The target is a TRAM domain-containing protein from the archaeon Haloferax, and the sequence shown may be one domain of it.

Target sequence: MSQIASKNSPDTFTIVNEVNDHGAATLRGDNGSTYHVTSYENSSFRDYLANHHAGDRVRMDIVRAGVRANVWRVSALYPGADE

The binder is a nanobody, numbered sequentially along its chain rather than by an antibody scheme.

Starting binder: QVQLQESGGGLVQAGGSLRLSCAASGSLSNDDVVGWYRQAPGKQREFVAISYGGDTGYAGSVKGRFTISRDNAKNTVYLQMNSLEPEDTAVYYCNVEQGSSKYWGQGTQVTVSA

This is the structural model for those sequences.
Amino acid sequence: MSQIASKNSPDTFTIVNEVNDHGAATLRGDNGSTYHVTSYENSSFRDYLANHHAGDRVRMDIVRAGVRANVWRVSALYPGADE
Amino acid sequence: QVQLQESGGGLVQAGGSLRLSCAASGSLSNDDVVGWYRQAPGKQREFVAISYGGDTGYAGSVKGRFTISRDNAKNTVYLQMNSLEPEDTAVYYCNVEQGSSKYWGQGTQVTVSA
Repeated sequence: MSQIASKNSPDTFTIVNEVNDHGAATLRGDNGSTYHVTSYENSSFRDYLANHHAGDRVRMDIVRAGVRANVWRVSALYPGADE
Repeated sequence: QVQLQESGGGLVQAGGSLRLSCAASGSLSNDDVVGWYRQAPGKQREFVAISYGGDTGYAGSVKGRFTISRDNAKNTVYLQMNSLEPEDTAVYYCNVEQGSSKYWGQGTQVTVSA
């Protein structure tokens, strides 16, 4: 999925801003790009991500959720893969 | 519709172990998101463990002590809890998410005495 045509999208992220009360979080990819997560395909994905702190690494698939904004949705998790 | 029934809770001394079970009335597959949550008196329900796609993950406070597993042939989810601490005292809930549908059990009480 990653969808894009190449495998340039990161699938491991560092948490910059933890999940807040509205479900929003800020991630940094290994490529240095910042991604703002605002939605989740399953609520359990939000719960898992919310149990992490800034600086923790998580492995996820994210897809762009907004047409004009830098907003993303978590579409898959890979629990345990970052350890 | 999936119904979930937890069992295996009880009173245990700190340092002890318990194994929780969650029987599902319908079929489970690795595409289903399965988890355990807990709620202590006066607190919000908090995440404990997740099983998805053959992978597992844990809340930091239980990592290394708790293990989620499942037996899809028996439609049952387990939580093995080792090295229990008084802070683990809570009602534990099983959760299954199939697509957009979420199902919860009624909960089982775990009480860890000092």

The target's site spans loop residues E41 and N42, a helical stretch with S43, S44, F45, D47, Y48 and N51, a strand from S75 to L77, and the loop Y78 to G80. Every structure and binding outcome here comes from computation, not measurement. Each step mutates the current lead, the best design so far, and is compared with it.

## Step 1: Y52W

Q: What happens when Y52, in the binder's CDR2, becomes tryptophan?

A: Y52W is predicted to bind far worse and is dropped. The tyrosine rests against target F45 and L77, whereas the mutant cannot be placed reliably on the target. Tryptophan is also aromatic, but its double ring may be too wide for this hydrophobic patch.

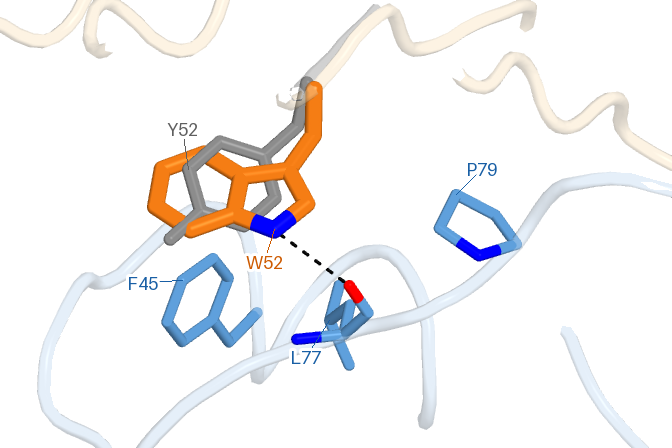
Y52W near target F45, L77 and P79, with the old side chain in gray, the new one in orange and target residues in blue. Only one of the repeated predictions is pictured each time, with dashes for its possible hydrogen bonds; the text counts only contacts that most of the models share.

## Step 2: V33Y/T56F

Q: How does the binder fare with aromatic rings in both CDR1 and CDR2?

A: The pair is predicted to impair binding severely and is set aside. Binder V33 lies against target S44, and binder T56 makes a backbone-to-backbone hydrogen bond with target G80. No dependable complex emerges afterward. Either ring could crowd a close approach, but their effects cannot be separated.

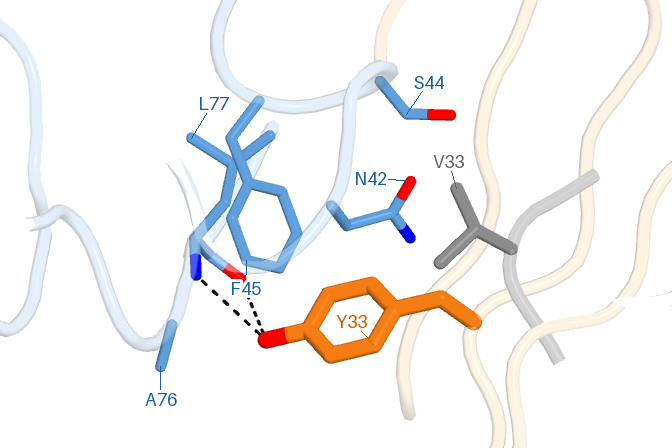
V33Y with target N42, S44, F45, A76 and L77.

## Step 3: K102Q

Q: What does glutamine do in place of the CDR3 lysine?

A: K102Q is predicted to bind much worse, so the lysine stays. Binder K102 hydrogen-bonds to target S43, and the mutant's docking is uncertain. Since glutamine can also donate hydrogen bonds, the lysine's reach or positive charge probably matters.

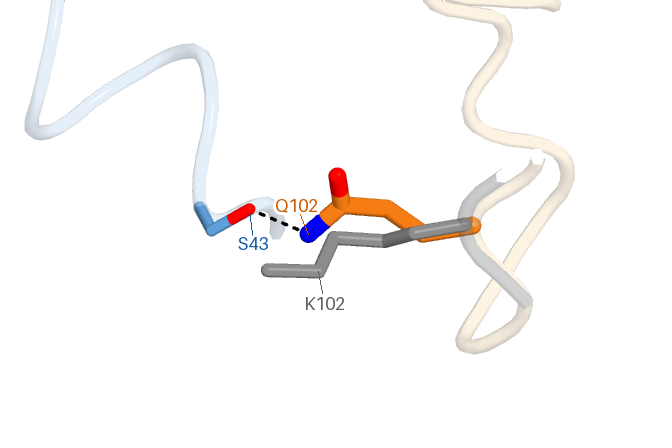
K102Q beside target S43.

## Step 4: G57A

Q: What is the effect of one added methyl group in CDR2?

A: G57A is predicted to impair binding heavily and is discarded. Binder G57 only grazes target Y48 and P79, yet alanine leaves no trustworthy binding arrangement. There may be no room for a side chain, or the backbone may need glycine's freedom.

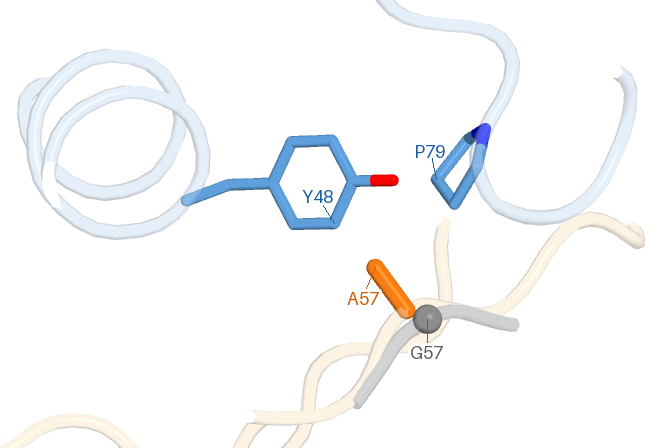
G57A, overlaid on the earlier design's pose, near target Y48 and P79.

## Step 5: I50L/D55F

Q: How do leucine and phenylalanine perform together in CDR2?

A: The pair is predicted to bind about as well as the current lead, which stays in place. Binder I50 touches target Y48 and P79, while leucine keeps only Y48. At binder position 55, phenylalanine extends the aspartate's contact with target P79 to Y78 as well. The backbone bond from binder T56 to target G80 disappears, so gains and losses may cancel.

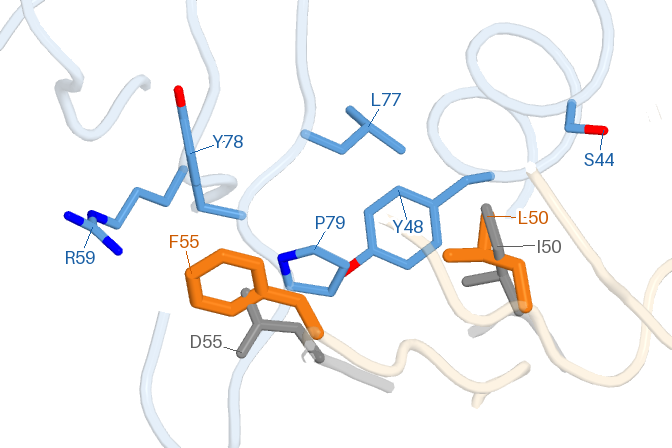
I50L/D55F among target residues including Y48, Y78 and P79.

## Step 6: Y52G/D55F

Q: What if the same phenylalanine comes with glycine at position 52?

A: This variant is predicted to bind far worse and is not kept. Its position on the target is unresolved. Glycine removes the binder ring that covered target F45 and L77, a likelier cause than replacing the aspartate against target P79, since D55F was tolerated in step 5. Neither mutation is isolated, however.

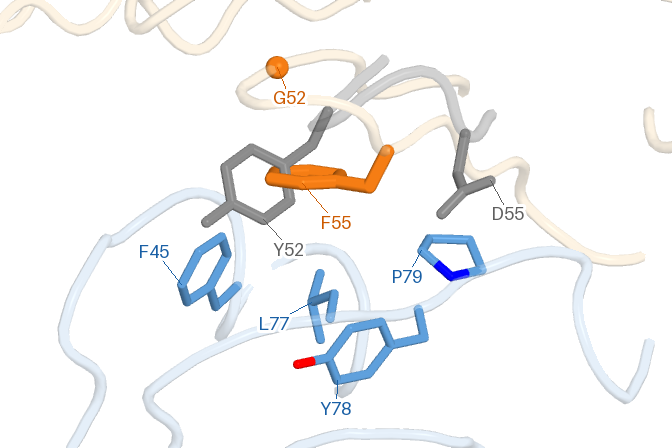
Y52G/D55F with target F45, L77, Y78 and P79.

## Step 7: E97D/S101D

Q: What follows from placing two aspartates in CDR3?

A: E97D/S101D is predicted to improve binding and becomes the current lead. Binder E97 lies against target N42 and hydrogen-bonds to the side chains and backbones of S43 and S44. The shorter aspartate keeps all of this except the S43 backbone bond, and also nestles against S44. Binder N95 loses its hydrogen bond to target S44.

A shorter acid may fit these serines more snugly. Binder position 101 has no persistent target contact before or after, but its new charge could act indirectly, so the credit belongs to the pair.

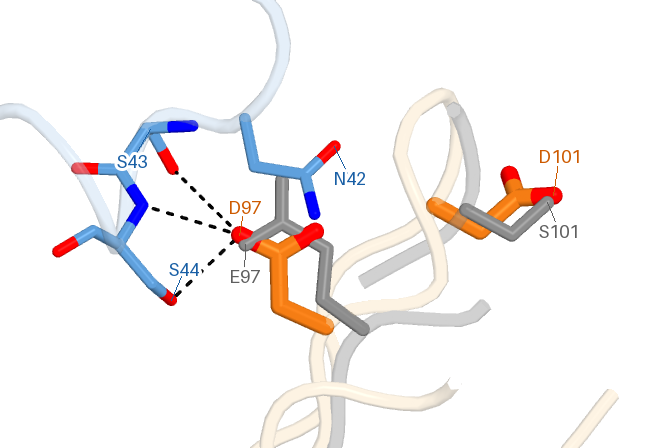
E97D/S101D near target N42, S43 and S44.

## Step 8: G57S/N95I

Q: How do serine in CDR2 and isoleucine in CDR3 affect the binder?

A: Together they are predicted to impair binding greatly, and both are dropped. Binder G57 skims target Y48, P79 and G80, and binder N95 now only brushes target S44. The mutant has no convincing fit. Serine may share alanine's difficulty at 57, though a branched hydrocarbon beside the target serine could also contribute.

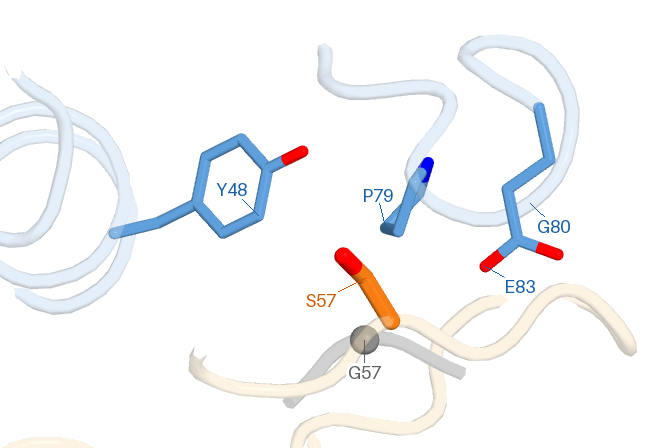
G57S with target Y48, P79, G80 and E83.

## Step 9: V33T

Q: What happens when a CDR1 methyl group becomes a hydroxyl?

A: V33T is predicted to bind far worse, and valine is retained. Binder V33 presses against target S44, but with threonine the complex cannot be modelled with confidence. The two residues are similar in shape, which suggests that this spot needs a nonpolar surface even though its partner is a serine.

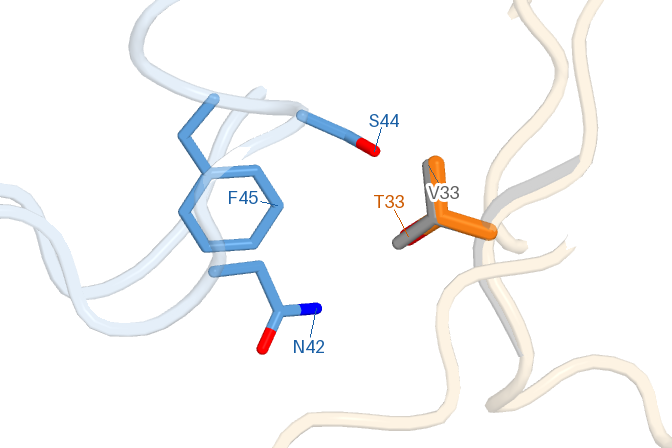
V33T, overlaid on the earlier design's pose, near target N42, S44 and F45.

## Step 10: D55S

Q: How does serine compare with aspartate at position 55?

A: D55S is predicted to impair binding sharply and is rejected. Both binder side chains lie against target P79, so the contacts do not explain the drop. Lost charge alone is an unsatisfying explanation, because uncharged phenylalanine was tolerated in step 5.

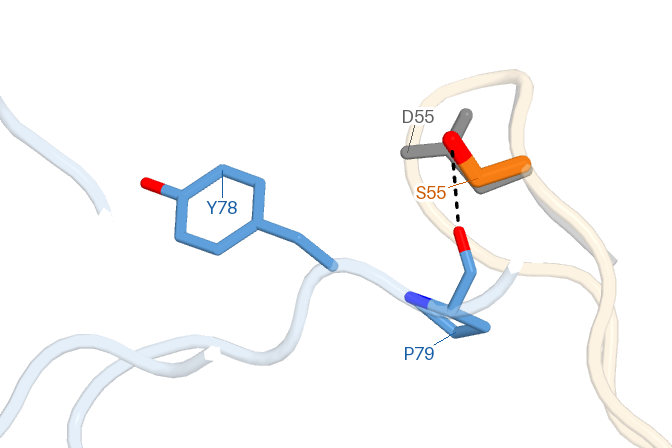
D55S beside target Y78 and P79.

## Step 11: G53R

Q: What does arginine do in place of this CDR2 glycine?

A: G53R is predicted to bind better and is carried into the current lead. Binder G53 has no lasting target contact, and arginine makes only a glancing one with target A76. That hardly accounts for the gain. A change in loop flexibility or overall charge is possible, but unproven.

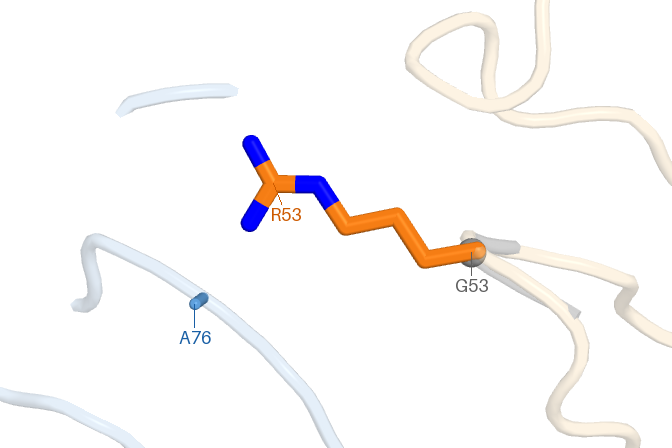
G53R near target A76.

## Step 12: Y58F

Q: What comes of removing the hydroxyl from Y58 in CDR2?

A: Y58F is predicted to leave binding essentially unchanged and is not adopted. Binder Y58 has marginal contact with target N51, while F58 hydrogen-bonds to it through the backbone. The hydroxyl appears dispensable, and the new bond brings no evident advantage.

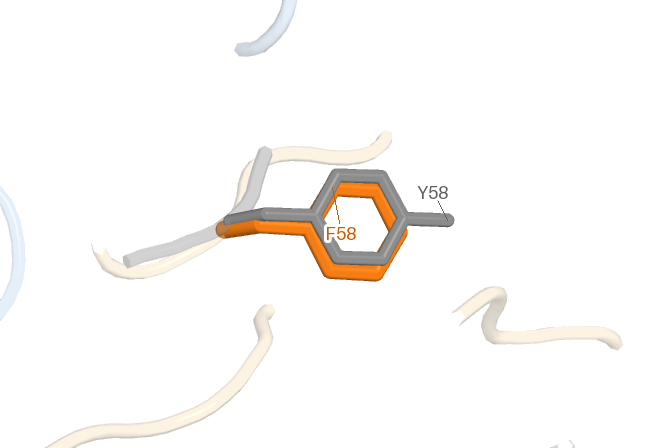
Y58F, with no target residue close enough to be drawn.

## Step 13: D97S

Q: How does the binder respond to serine at position 97?

A: D97S is predicted to bind much worse, so aspartate remains. In the current lead, binder D97 hydrogen-bonds to target N42, S43 and S44, including the S44 backbone. With serine, no reliable docking is found. A lone hydroxyl probably cannot replace a carboxylate, whose charged oxygens accept hydrogen bonds from several directions.

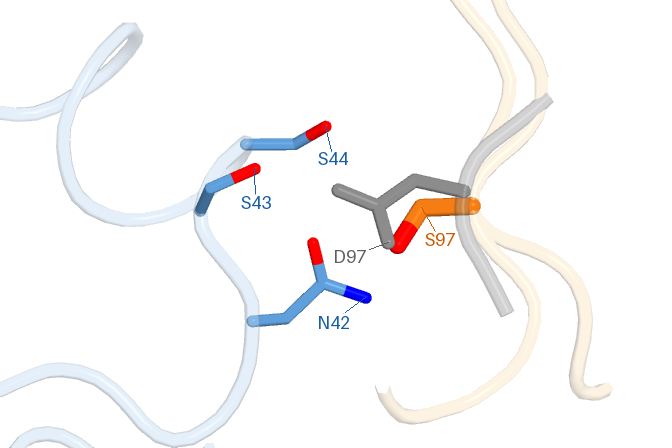
D97S, overlaid on the earlier design's pose, with target N42, S43 and S44.

## Step 14: N95R/D97S

Q: What if that serine is accompanied by a nearby arginine?

A: The combination is predicted to impair binding severely and is discarded. Binder N95 makes slight contact with target S44, D97 bonds to the N42 to S44 stretch, and the mutant again lacks a credible placement. D97S alone has a similar outcome, so we learn only that arginine does not rescue it.

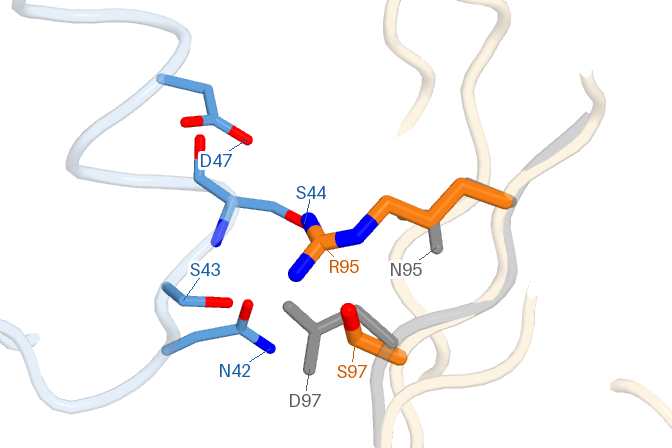
N95R/D97S, overlaid on the earlier design's pose, near target N42, S43, S44 and D47.

## Step 15: I50Y/G57M

Q: How do tyrosine and methionine fare in CDR2?

A: I50Y/G57M is predicted to bind far worse and goes no further. Binder I50 sits against target Y48 and P79, which binder G57 lightly touches too. Enlarging both leaves the binding geometry undetermined, plausibly through crowding. This fits the earlier results at 57, but does not show how tyrosine would do alone.

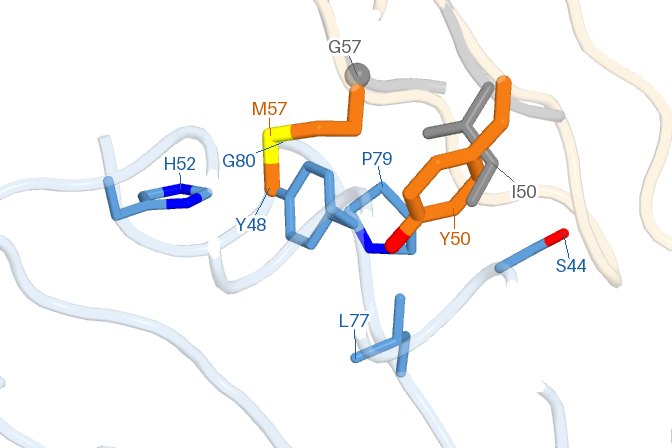
I50Y/G57M, overlaid on the earlier design's pose, among target residues including Y48, P79 and G80.

## Step 16: I50L/D55F

Q: What does the pair from step 5 do in a binder now carrying G53R/E97D/S101D?

A: Here it is predicted to improve binding, and it joins the current lead. As before, binder L50 keeps target Y48 and gives up P79, while binder F55 covers both Y78 and P79. This time the backbone of binder G60 also gains a hydrogen bond to target N51.

An aromatic ring suits a tyrosine and proline surface, although neither mutation can be credited alone. The contrast with step 5 suggests that their value depends on the rest of the binder.

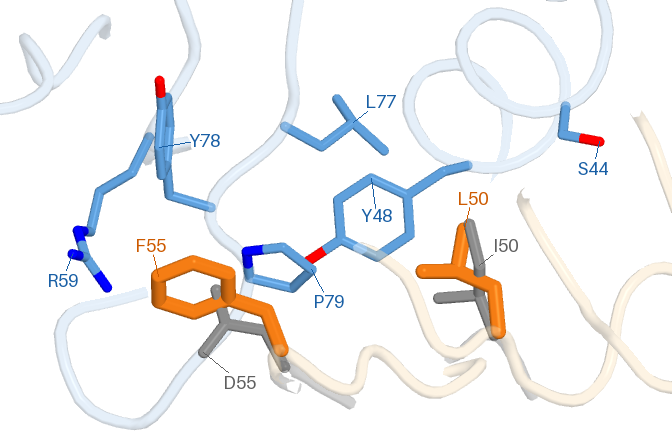
I50L/D55F with target residues including Y48, Y78 and P79.

## Step 17: L50P/G99A

Q: What is the result of proline in CDR2 with alanine in CDR3?

A: The pair is predicted to bind far worse and is not retained. Binder P50 touches target P79 as well as Y48, and binder A99 skirts target E41 and N42 just as glycine did. Binder F55 gains contact with target A81. Binder F47 picks up target D47 and trades its packing against N51 for a backbone hydrogen bond, while binder G60 loses its bond to N51.

These shifts do not clearly explain so large a drop. Both mutations restrict the backbone, so strain is one possibility.

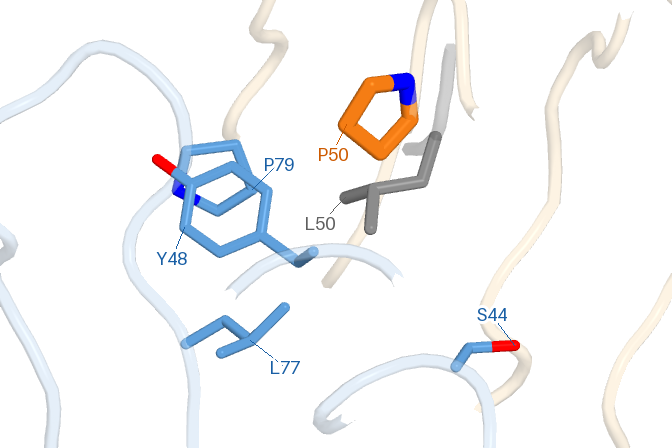
L50P near target S44, Y48, L77 and P79.

## Step 18: D97E/K102T

Q: What happens when glutamate returns at 97 and threonine replaces K102?

A: D97E/K102T is predicted to impair binding, and the current lead stands. Binder E97 keeps the aspartate's contacts and adds a bond to the target S43 backbone. Binder N95 regains its bond to target S44, and binder V33 shifts from S44 to N42.

Binder K102, however, had a hydrogen bond to target S43 and a salt bridge to D47, and threonine holds neither. That loss is a plausible cause, consistent with step 3, though the longer acid may share responsibility.

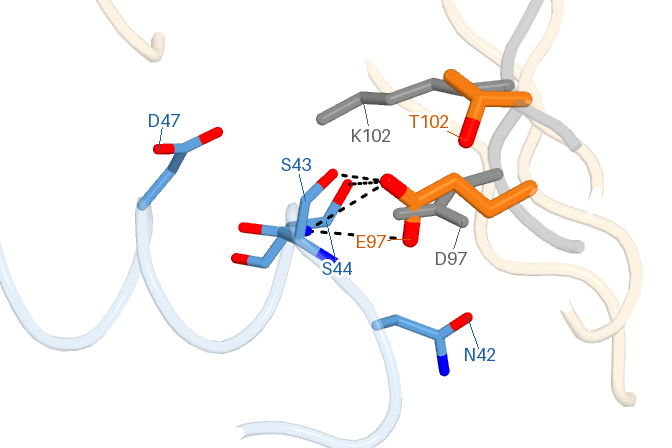
D97E/K102T with target N42, S43, S44 and D47.

## What this target wants

The best design overall comes from step 16 and carries I50L/G53R/D55F/E97D/S101D. It is predicted to bind far better than the start, with a confidently modelled interface.

Final binder: QVQLQESGGGLVQAGGSLRLSCAASGSLSNDDVVGWYRQAPGKQREFVALSYRGFTGYAGSVKGRFTISRDNAKNTVYLQMNSLEPEDTAVYYCNVDQGSDKYWGQGTQVTVSA

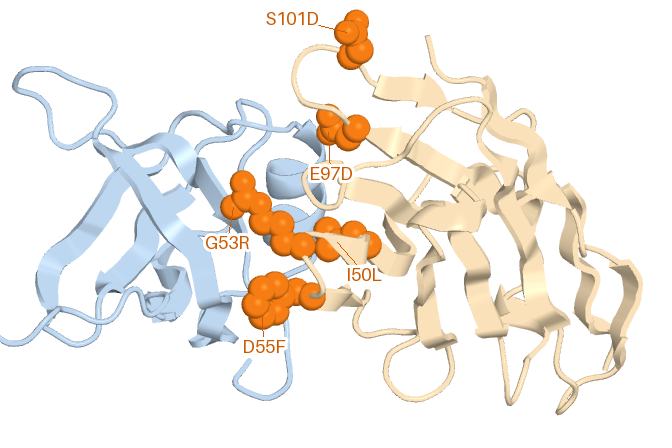
The final complex, with the target in pale blue, the binder in pale orange and side chains that differ from the start as orange spheres.

At the polar end of the site, the predictions favor a carboxylate at binder position 97 facing target N42, S43 and S44, with aspartate preferred when paired with D101. They also favor lysine at 102, reaching target S43 and D47, and small, nonpolar valine at 33 against target S44.

Across the hydrophobic surface, they favor binder Y52 against target F45, A76 and L77, and the binder pair L50 and F55 against target Y48, Y78 and P79. Binder R53 helps for reasons the contacts leave unclear. The binder's framework completes the interface, with Y37 bonded to target D47, F47 against target Y48 and N51, and the G60 backbone bonded to N51. These framework residues were never mutated.

The predictions argue against any tested side chain at binder position 57, tryptophan at 52, threonine at 33, serine at 55 or 97, and replacing K102. Glycine at 52 and proline or tyrosine at 50 are also suspect, though seen only in pairs. Even chemically modest swaps can sharply reduce predicted binding to this site.